Target: ChlI/MoxR AAA lid domain-containing protein, from Acidobacteriota: MTQIRVDDSLLDYIMAIVEATRHSEFLPIGVSPRGSIALRRAAQALAYYEGRDYCIPDDIKRLVLPVLAHRVIVSSKYSSPHKRSDEAEAILAEILRNIEVPL

Starting nanobody, numbered sequentially along the chain shown: QVQLVESGGGLVQAGGSLRLSCAASGFDFDYYIMHWYRQAPGKEREWVAAIFVGSGFTHYADSVKGRFTISRDNAKNTVYLQMNSLKPEDTAVYYCNVFDLDSDDPDDHYWGQGTQVTVSS

A model of the two together, with the target as the first chain:
């Protein structure tokens, strides 16, 4: 299978997102190192589906929620039990918004 | 041992419909992508559709958008491909493939044996 390129700037972007989840006061359990691998692999798959042999920042951005939302735990202090999945996505979207997208 | 069993293929007239199934067993992956691929005689295998089993996120090849729908039944550990408005160009062996998102293993793709779909004009 053809290797899909992921530039160092995109790997840094993935790691910045993952590190932000681990320092969020809203997420007592953030994304593990295995989750960063999953995001990279999912981004490579998306590039492949779209006929590219390289990833772009949009591949990462589109996959943060689908890949990471169920890999974090939201604090019960800041959420209700019935809305925790929506709150994980909102927290991740805010994290993503605050991280500089590489060129 | 990972096992993927495709079923539901057959002969159908153009404009018709078929639903393929892929029953998966023998693994305990928490998060994975299920794919459908197809291979027509004399052609390279081509990707058709994907579903992220954890989130339900889906993606389709341009040639099948609007005609094919990938879906899942997590209780049965089964993925489906609903194929509508079939064309003779859709004739191929259809393969199910699983890709473990959490694996470091470069051989993390697993394939079924395929099911034949034939669309007559």
């Amino acid at each position: 299978m053809t290797q899909i390129r992921v530039d160092d700037s995109l790997l840094d972007y993935i790691m910045a997102i993952v590190e932000a989840t681990r320092h969020s006061e809203f997420l007592p359990i953030g994304v593990s190192p295995r989750g960063s691998i999953a995001l990279r692999r999912a981004a490579q798959a998306l590039a492949y589906y779209e006929g590219r042999d390289y990833c772009i920042p949009d591949d990462i951005k589109r996959l943060v929620l689908p890949v990471l939302a169920h890999r974090v735990i939201v604090s019960s202090k800041y959420s209700s039990p019935h809305k925790r999945s929506d709150e994980a996505e909102a927290i991740l979207a805010e994290i993503l918004r605050n991280i500089e997208v590489p060129l | 041992q990972v096992q993927l069993v495709e079923s539901g293929g057959g002969l159908v007239q153009a404009g018709g419909s078929l639903r393929l199934s892929c029953a998966a067993s023998g693994f305990d992956f928490d998060y994975y992508i299920m794919h459908w691929y197809r291979q027509a005689p004399g052609k390279e295998r081509e990707w058709v559709a994907a579903i992220f089993v954890g989130s339900g996120f889906t993606h389709y090849a341009d040639s099948v958008k609007g005609r094919f729908t990938i879906s899942r039944d997590n209780a049965k550990n089964t993925v489906y491909l609903q194929m509508n408005s079939l064309k003779p160009e859709d004739t191929a062996v259809y393969y199910c493939n699983v890709f473990d998102l959490d694996s470091d293993d470069p051989d993390d793709h697993y394939w079924g044996q395929g099911t034949q779909v034939t669309v007559s004009s």

Every structure and every verdict on binding below comes from computation, not from experiment.

Trial 1 makes the mutation L101E in CDR3 of the starting design, which is the best design so far. Does the nanobody outperform or underperform its parent in silico?

Prediction: It underperforms by a wide margin, and the starting design stays the best so far. Leu101 packs on the target's Ala38, Arg41 and Ala42; with Glu101, the model no longer places the residue with confidence. A likely reason is that a charged side chain suits the two alanines less well than a nonpolar one, even with an arginine nearby.

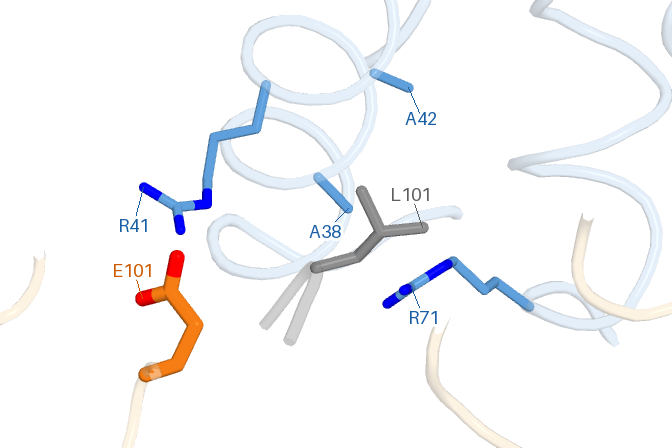
L101E laid onto the earlier design's pose, with the old side chain in gray, the new one in orange and the target's Ala38, Arg41, Ala42 and Arg71 in blue. Each close-up shows one of several predicted models, with close polar atoms joined by dashes; a bond that most other predictions lack is treated as absent in the text.

Trial 2 returns to the starting design and makes H35F in CDR1. What happens to the modelled interaction?

Prediction: It gets much weaker, so His35 is kept. In the parent, His35 both hydrogen-bonds to and packs on the target's Tyr49. Neither contact is confidently modelled for Phe35. Phenylalanine is aromatic too, but its side chain has no polar group to replace the hydrogen bond, which probably contributes to the loss.

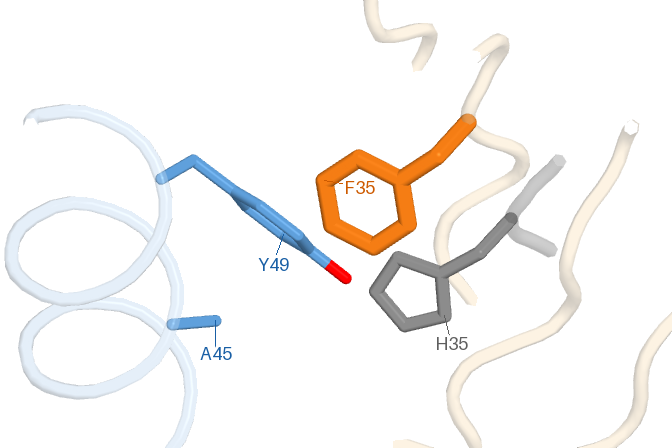
H35F, shown with the target's Ala45 and Tyr49.

Trial 3 makes Y31I, also in CDR1, on the same starting design. Is isoleucine better or worse here than tyrosine?

Prediction: Far worse, and the best design so far is unchanged. Tyr31 hydrogen-bonds to the backbone of the target's His70 and packs on His70 and Arg71. With Ile31 there is no confident placement to set against those contacts. Isoleucine can still offer bulk, but not a polar group, and that may be what is missed beside these two polar residues.

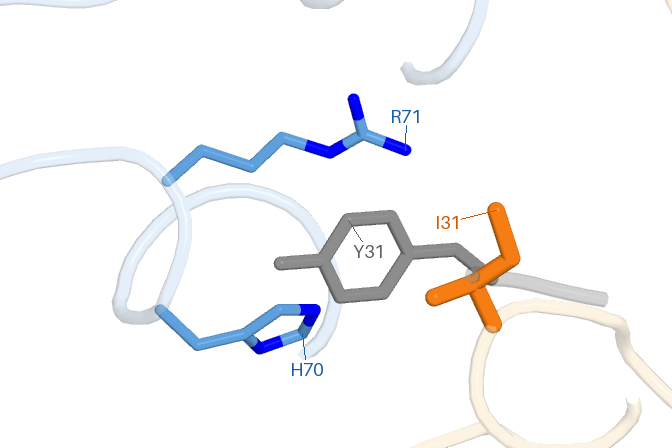
Y31I laid onto the earlier design's pose, with the target's His70 and Arg71.

Trial 4 combines Y31E in CDR1 with L101P in CDR3, again on the starting design. Does the pair strengthen the modelled interaction?

Prediction: No, the pair underperforms heavily and is dropped. Tyr31's contacts with His70 and Arg71, and Leu101's with Ala38, Arg41 and Ala42, are not confidently reproduced by Glu31 and Pro101. Proline is smaller than leucine and restricts the backbone, which could disturb the loop. Since both positions change together, the trial cannot say how Glu31 would do alone.

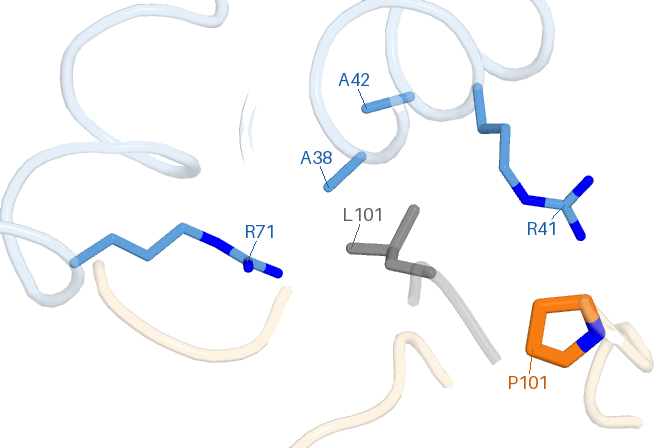
L101P laid onto the earlier design's pose, with the target's Ala38, Arg41, Ala42 and Arg71.

Trial 5 pairs H59D in CDR2 with L101Y in CDR3 on the starting design. How does the double mutant compare?

Prediction: It falls far behind in silico, and both mutations are discarded. His59 packs on the target's Leu46, Tyr49 and Glu50 and hydrogen-bonds to Glu50, while Leu101 covers Ala38, Arg41 and Ala42. Neither replacement has a trustworthy modelled position. Asp59 would put a negative charge near negative Glu50, a plausible handicap, though the share due to Tyr101 stays unknown.

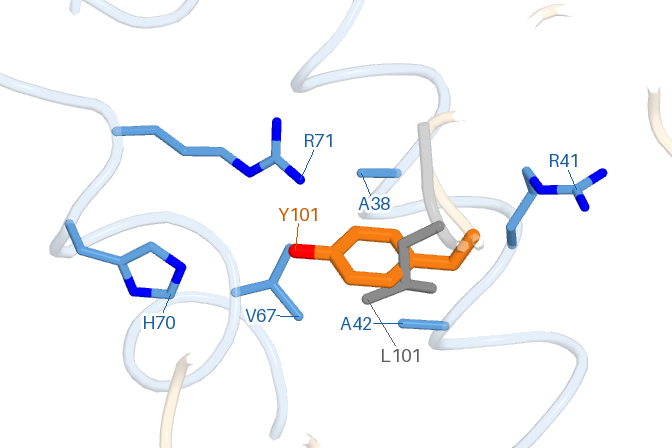
L101Y laid onto the earlier design's pose, with the target's Ala38, Arg41, Ala42, Val67, His70 and Arg71.

Trial 6 goes back to CDR1 of the starting design with H35Y. Can tyrosine stand in for histidine?

Prediction: Not according to the model, which ranks this variant far below its parent. His35's hydrogen bond to Tyr49 and its packing there are not confidently recovered by Tyr35. Tyrosine is polar as well as aromatic, so a missing polar group cannot be the whole explanation. Its larger size may be the problem.

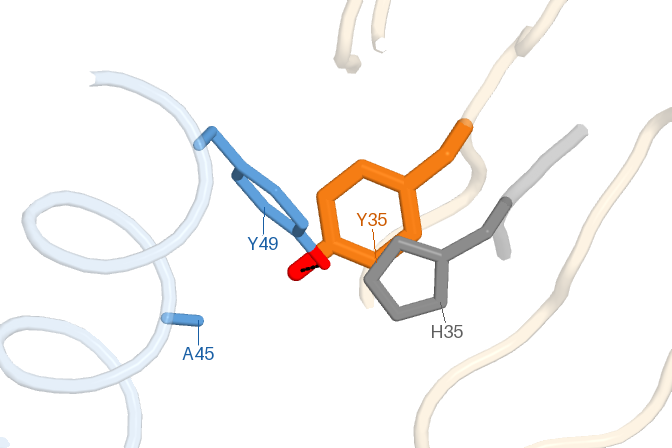
H35Y, shown with the target's Ala45 and Tyr49.

Trial 7 makes L101Y/D104S, both in CDR3, on the starting design. Does this combination outperform the best design so far?

Prediction: It underperforms by a large margin, leaving the starting design in place. Leu101 has its packing on Ala38, Arg41 and Ala42 to lose, whereas Asp104 only grazes the target's Ile37. Neither new residue is positioned reliably. Tyrosine is bulkier and more polar than leucine, which may suit the alanines poorly, but the trial does not separate the two mutations.

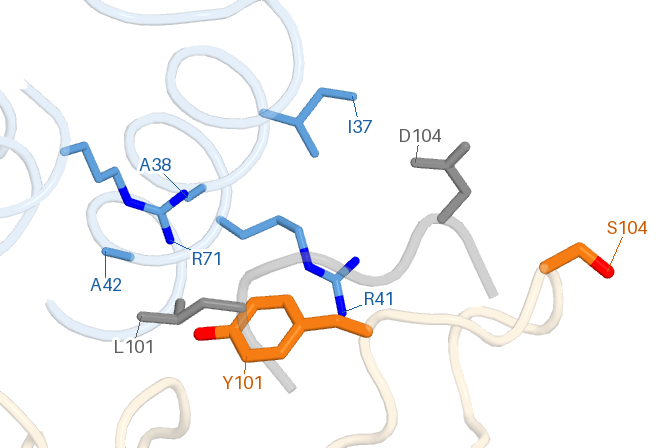
L101Y/D104S laid onto the earlier design's pose, with the target's Ile37, Ala38, Arg41, Ala42 and Arg71.

Trial 8 makes L101F/D102E, neighbouring mutations in CDR3 of the starting design. Is the modelled interaction stronger or weaker?

Prediction: Much weaker, so neither mutation is carried forward. Leu101 packs on Ala38, Arg41 and Ala42. Asp102 packs on the target's Arg34, hydrogen-bonds to it through its own backbone, and forms a salt bridge with Arg71. Confidence in these contacts disappears. Phe101 stays nonpolar and Glu102 stays negative, so size may matter as well as chemical type; both new side chains are larger.

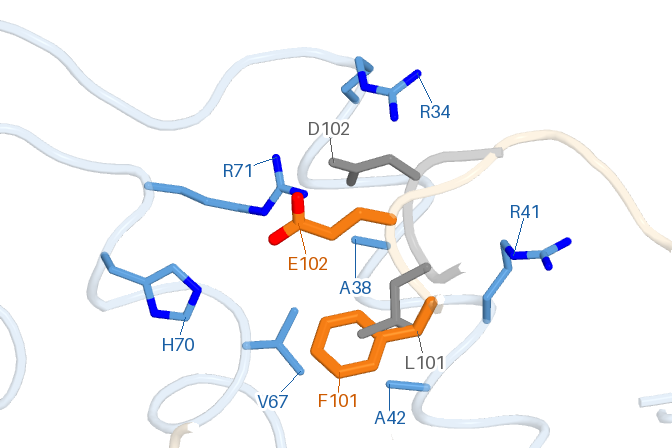
L101F/D102E, shown with the target's Arg34, Ala38, Arg41, Ala42, Val67, His70 and Arg71.

Trial 9 makes F99M/S103T in CDR3 of the starting design. What does this pair do?

Prediction: It outperforms the starting design in silico and becomes the best design so far, so Met99 and Thr103 are carried forward. Met99 packs on the target's Arg41 as Phe99 did, and the backbone hydrogen bond from residue 103 to Arg41 remains. The unmutated Asp104 gains a salt bridge with Arg40. That opposite-charge pairing may help, but the contacts do not show which mutation deserves credit.

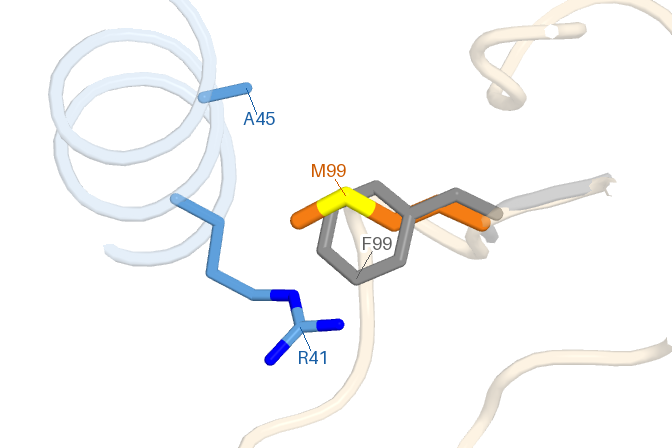
F99M, shown with the target's Arg41 and Ala45.

Trial 10 adds Y31N in CDR1 and D102Y in CDR3 to this new best design. Does it improve further?

Prediction: It underperforms severely, and the parent is retained. In that parent, Tyr31 packs on His70 and Arg71, without the earlier hydrogen bond, while Asp102 packs on Arg34 and pairs with Arg71 in a salt bridge. The model does not settle on a position for Asn31 or Tyr102. Tyrosine lacks aspartate's negative charge, so losing the salt bridge is a reasonable partial explanation.

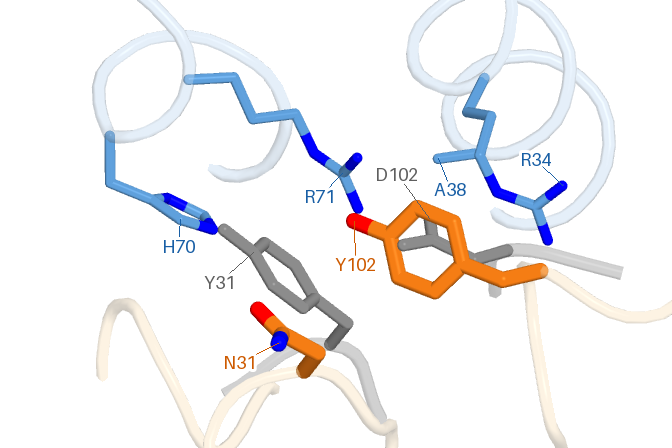
Y31N/D102Y laid onto the earlier design's pose, with the target's Arg34, Ala38, His70 and Arg71.

Trial 11 makes G54N in CDR2 and L101V in CDR3 on the best design so far. How does it rank?

Prediction: Far lower, with both mutations rejected. Gly54 makes only marginal contact with His70, while Leu101 still packs on Ala38, Arg41 and Ala42. No dependable contacts are modelled for Asn54 or Val101. Valine is nonpolar but shorter than leucine, so it may fill the space less well; the part played by Asn54 is unresolved.

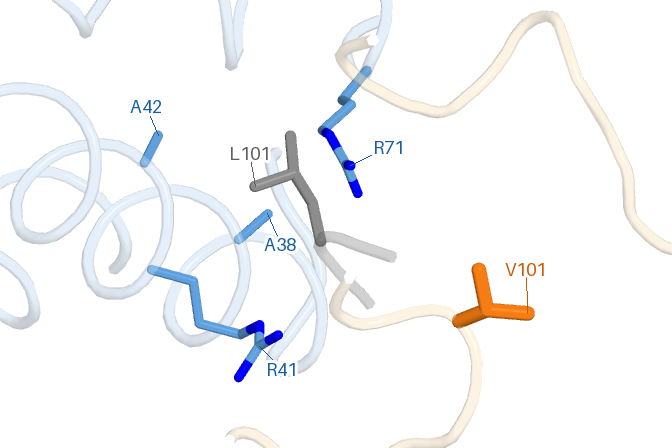
L101V laid onto the earlier design's pose, with the target's Ala38, Arg41, Ala42 and Arg71.

Trial 12 joins I33M in CDR1 to D102N in CDR3, made on the same parent. Does the modelled interaction hold up?

Prediction: It becomes much weaker, and the best design so far stands. Ile33 touches the target's Ala45 and Tyr49 only lightly. Asp102 has more at stake: packing on Arg34 and the salt bridge with Arg71. Asparagine is close to aspartate in size but uncharged, so it cannot keep that salt bridge, a likely contributor to the loss even though Met33 came with it.

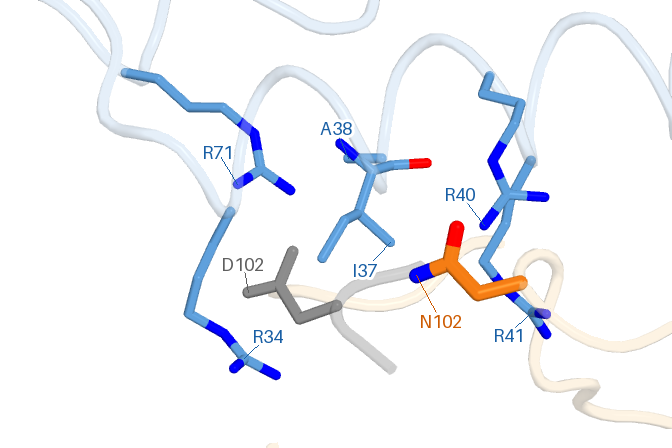
D102N laid onto the earlier design's pose, with the target's Arg34, Ile37, Ala38, Arg40, Arg41 and Arg71.

Trial 13 makes M99D/D102E in CDR3 of the best design so far. Does another acid near the target's arginines help?

Prediction: The variant underperforms by a wide margin and is set aside. Met99's packing on Arg41 and Asp102's contacts with Arg34 and Arg71 are no longer confidently modelled. Both new residues carry a negative charge, so charge alone does not secure this region. The contacts do not reveal which mutation does the damage.

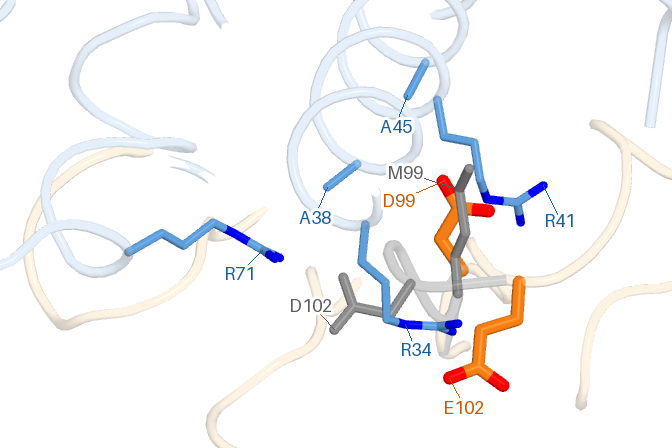
M99D/D102E laid onto the earlier design's pose, with the target's Arg34, Ala38, Arg41, Ala45 and Arg71.

Trial 14 combines Y31F in CDR1 with F52D in CDR2 on the same parent. What is the effect?

Prediction: A large drop in silico, with no change to the best design so far. Tyr31 packs on His70 and Arg71, and Phe52 packs on the target's Ala42, Leu63 and Val67. Neither replacement is placed with confidence. Putting charged Asp52 against three nonpolar residues is a probable cause, though Phe31 is not tested separately.

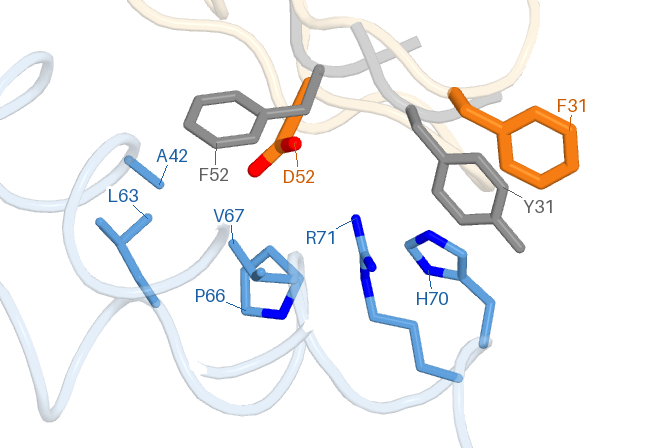
Y31F/F52D laid onto the earlier design's pose, with the target's Ala42, Leu63, Pro66, Val67, His70 and Arg71.

Trial 15 makes the single mutation F52V in CDR2 of the best design so far. Is a smaller nonpolar residue enough?

Prediction: Apparently not, since the variant ranks far below its parent. Phe52's packing on Ala42, Leu63 and Val67 has no confident counterpart with Val52. Valine keeps the nonpolar character but gives up the size and the aromatic ring, which suggests that bulk matters here.

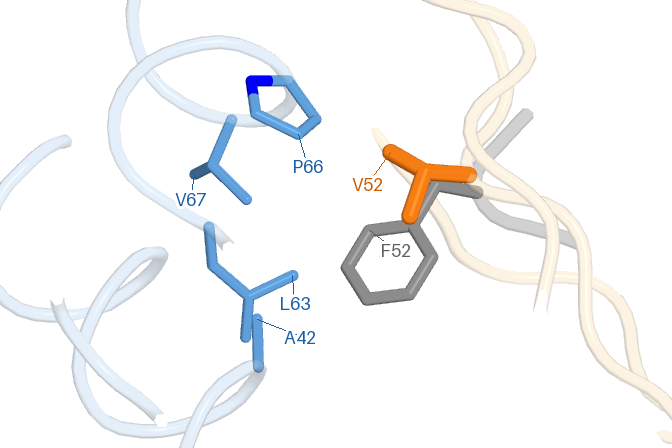
F52V, shown with the target's Ala42, Leu63, Pro66 and Val67.

Trial 16 makes D100G/D102N in CDR3 of the best design so far. Does the loop tolerate both?

Prediction: The model says no: the interaction gets much weaker, and both aspartates stay. Asp100 gives a backbone hydrogen bond to Arg41, and Asp102 packs on Arg34 and forms the salt bridge with Arg71. None of this is confidently retained. Asn102 lacks the charge for a salt bridge, and Gly100 may loosen the loop, but their effects cannot be separated.

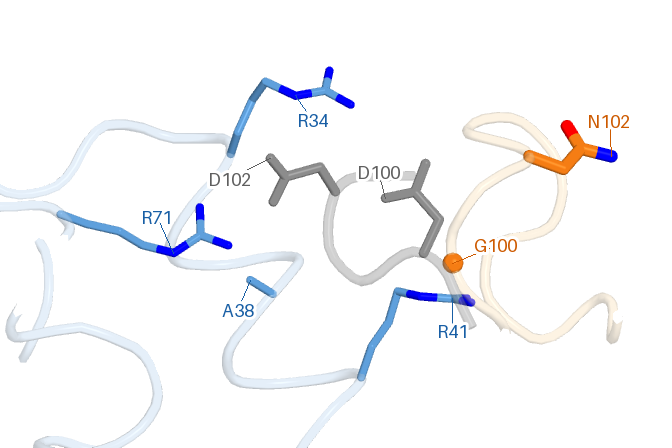
D100G/D102N laid onto the earlier design's pose, with the target's Arg34, Ala38, Arg41 and Arg71.

Trial 17 makes G54I/F57W, both in CDR2, on the best design so far. Does the added bulk pay off?

Prediction: The double mutant outperforms its parent and replaces it, so Ile54 and Trp57 are carried forward. Where Gly54 had little contact, Ile54 packs on His70. Trp57 keeps Phe57's packing on the target's Leu63 and Pro66, and unmutated Tyr31 regains its hydrogen bond to the backbone of His70. Greater nonpolar surface may explain the gain, without showing how it divides between the two mutations.

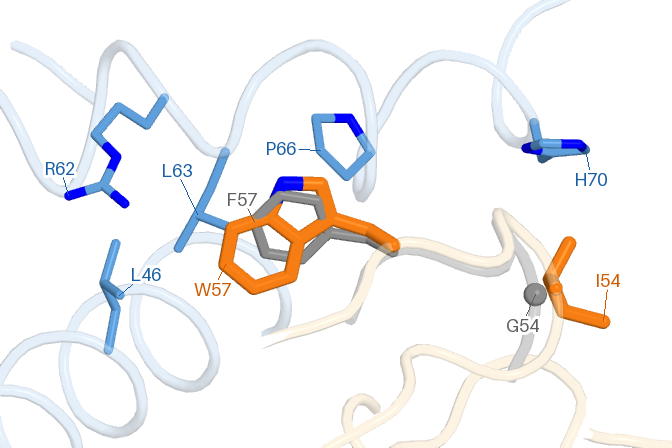
G54I/F57W, shown with the target's Leu46, Arg62, Leu63, Pro66 and His70.

Trial 18 makes Y31D in CDR1 of this updated design. Is aspartate better or worse than tyrosine?

Prediction: Far better, and Asp31 joins the best design so far. Tyr31 hydrogen-bonds to the backbone of His70 and packs on His70 and Arg71. Asp31 also hydrogen-bonds to His70 and packs on Arg71, and it adds a salt bridge with Arg71. Since this mutation is alone, the gain belongs to it, and the new pairing of opposite charges is the likeliest reason.

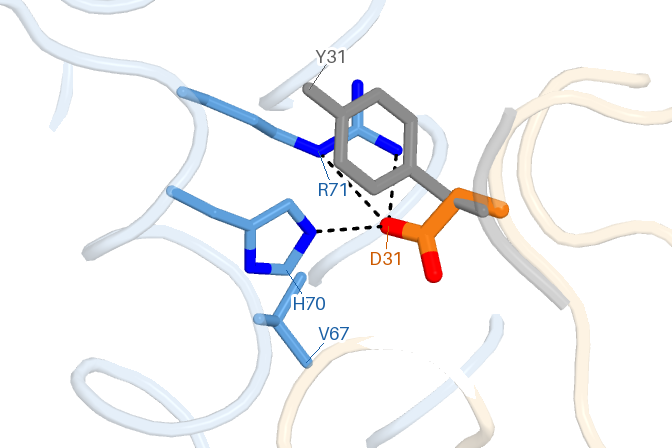
Y31D, shown with the target's Val67, His70 and Arg71.

Trial 19 makes F52T in CDR2 and L101W in CDR3 on the best design so far. Does it move ahead?

Prediction: It underperforms by a large margin, so its parent remains in place. Phe52 packs on Ala42, Leu63 and Val67, and Leu101 on Ala38, Arg41 and Ala42; Thr52 and Trp101 have no confident equivalents. Threonine is smaller and more polar than phenylalanine, while tryptophan is much larger than leucine. Either mismatch could contribute.

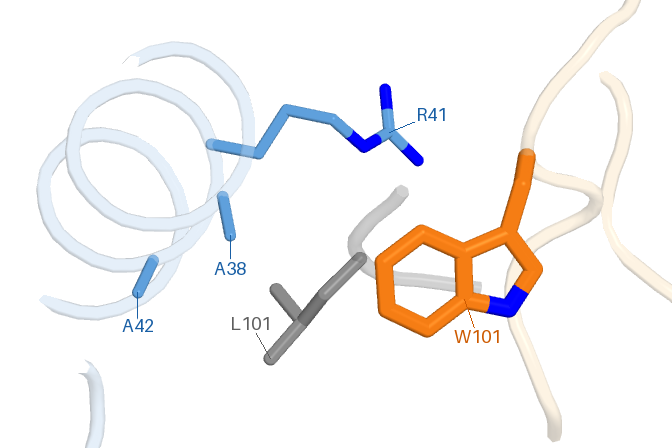
L101W laid onto the earlier design's pose, with the target's Ala38, Arg41 and Ala42.

The overall best is therefore the design from trial 18, which carries Y31D/G54I/F57W/F99M/S103T and is predicted to be far better than the starting nanobody: QVQLVESGGGLVQAGGSLRLSCAASGFDFDDYIMHWYRQAPGKEREWVAAIFVISGWTHYADSVKGRFTISRDNAKNTVYLQMNSLKPEDTAVYYCNVMDLDTDDPDDHYWGQGTQVTVSS

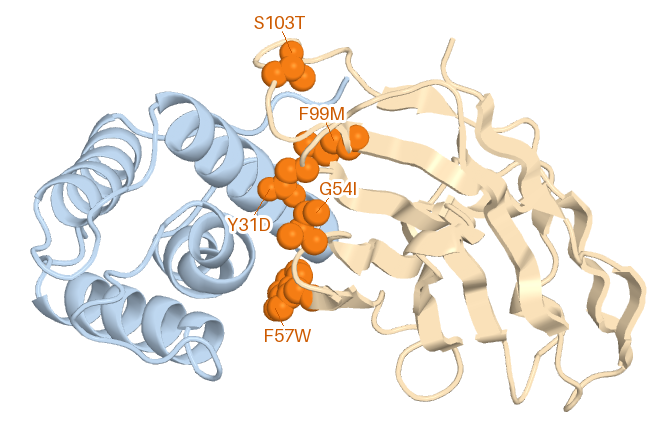
The whole final complex, with the target in pale blue, the binder in pale orange and the side chains that differ from the start as orange spheres.

What the predictions favor on this target is a nonpolar center flanked by acids. In the binder, position 52 wants a large aromatic: Phe52 packs on Ala42, Leu63 and Val67, and valine alone loses heavily, as do the pairs containing aspartate or threonine. Position 101 favors leucine. Glutamate alone fails, and so does every pair that brings in proline, tyrosine, phenylalanine, valine or tryptophan, though those partners blur the lesson. Position 35 favors histidine against Tyr49, since phenylalanine and tyrosine each fail alone.

The target's arginines reward well-placed negative charge. Asp31 is the clearest case, pairing with Arg71, while isoleucine fails there. Asp102 also pairs with Arg71, and every pair replacing it fails, even with glutamate, so an acid of the right size seems to matter. Asp104 pairs with Arg40 in the final model. Around the edge, Ile54 and Trp57 are favored together near His70, Leu63 and Pro66, as are Met99 and Thr103 near Arg41, with credit unassigned within each pair. The predictions advise against placing charge at positions 52 or 101, shrinking Phe52, or assuming that any acid will do near an arginine.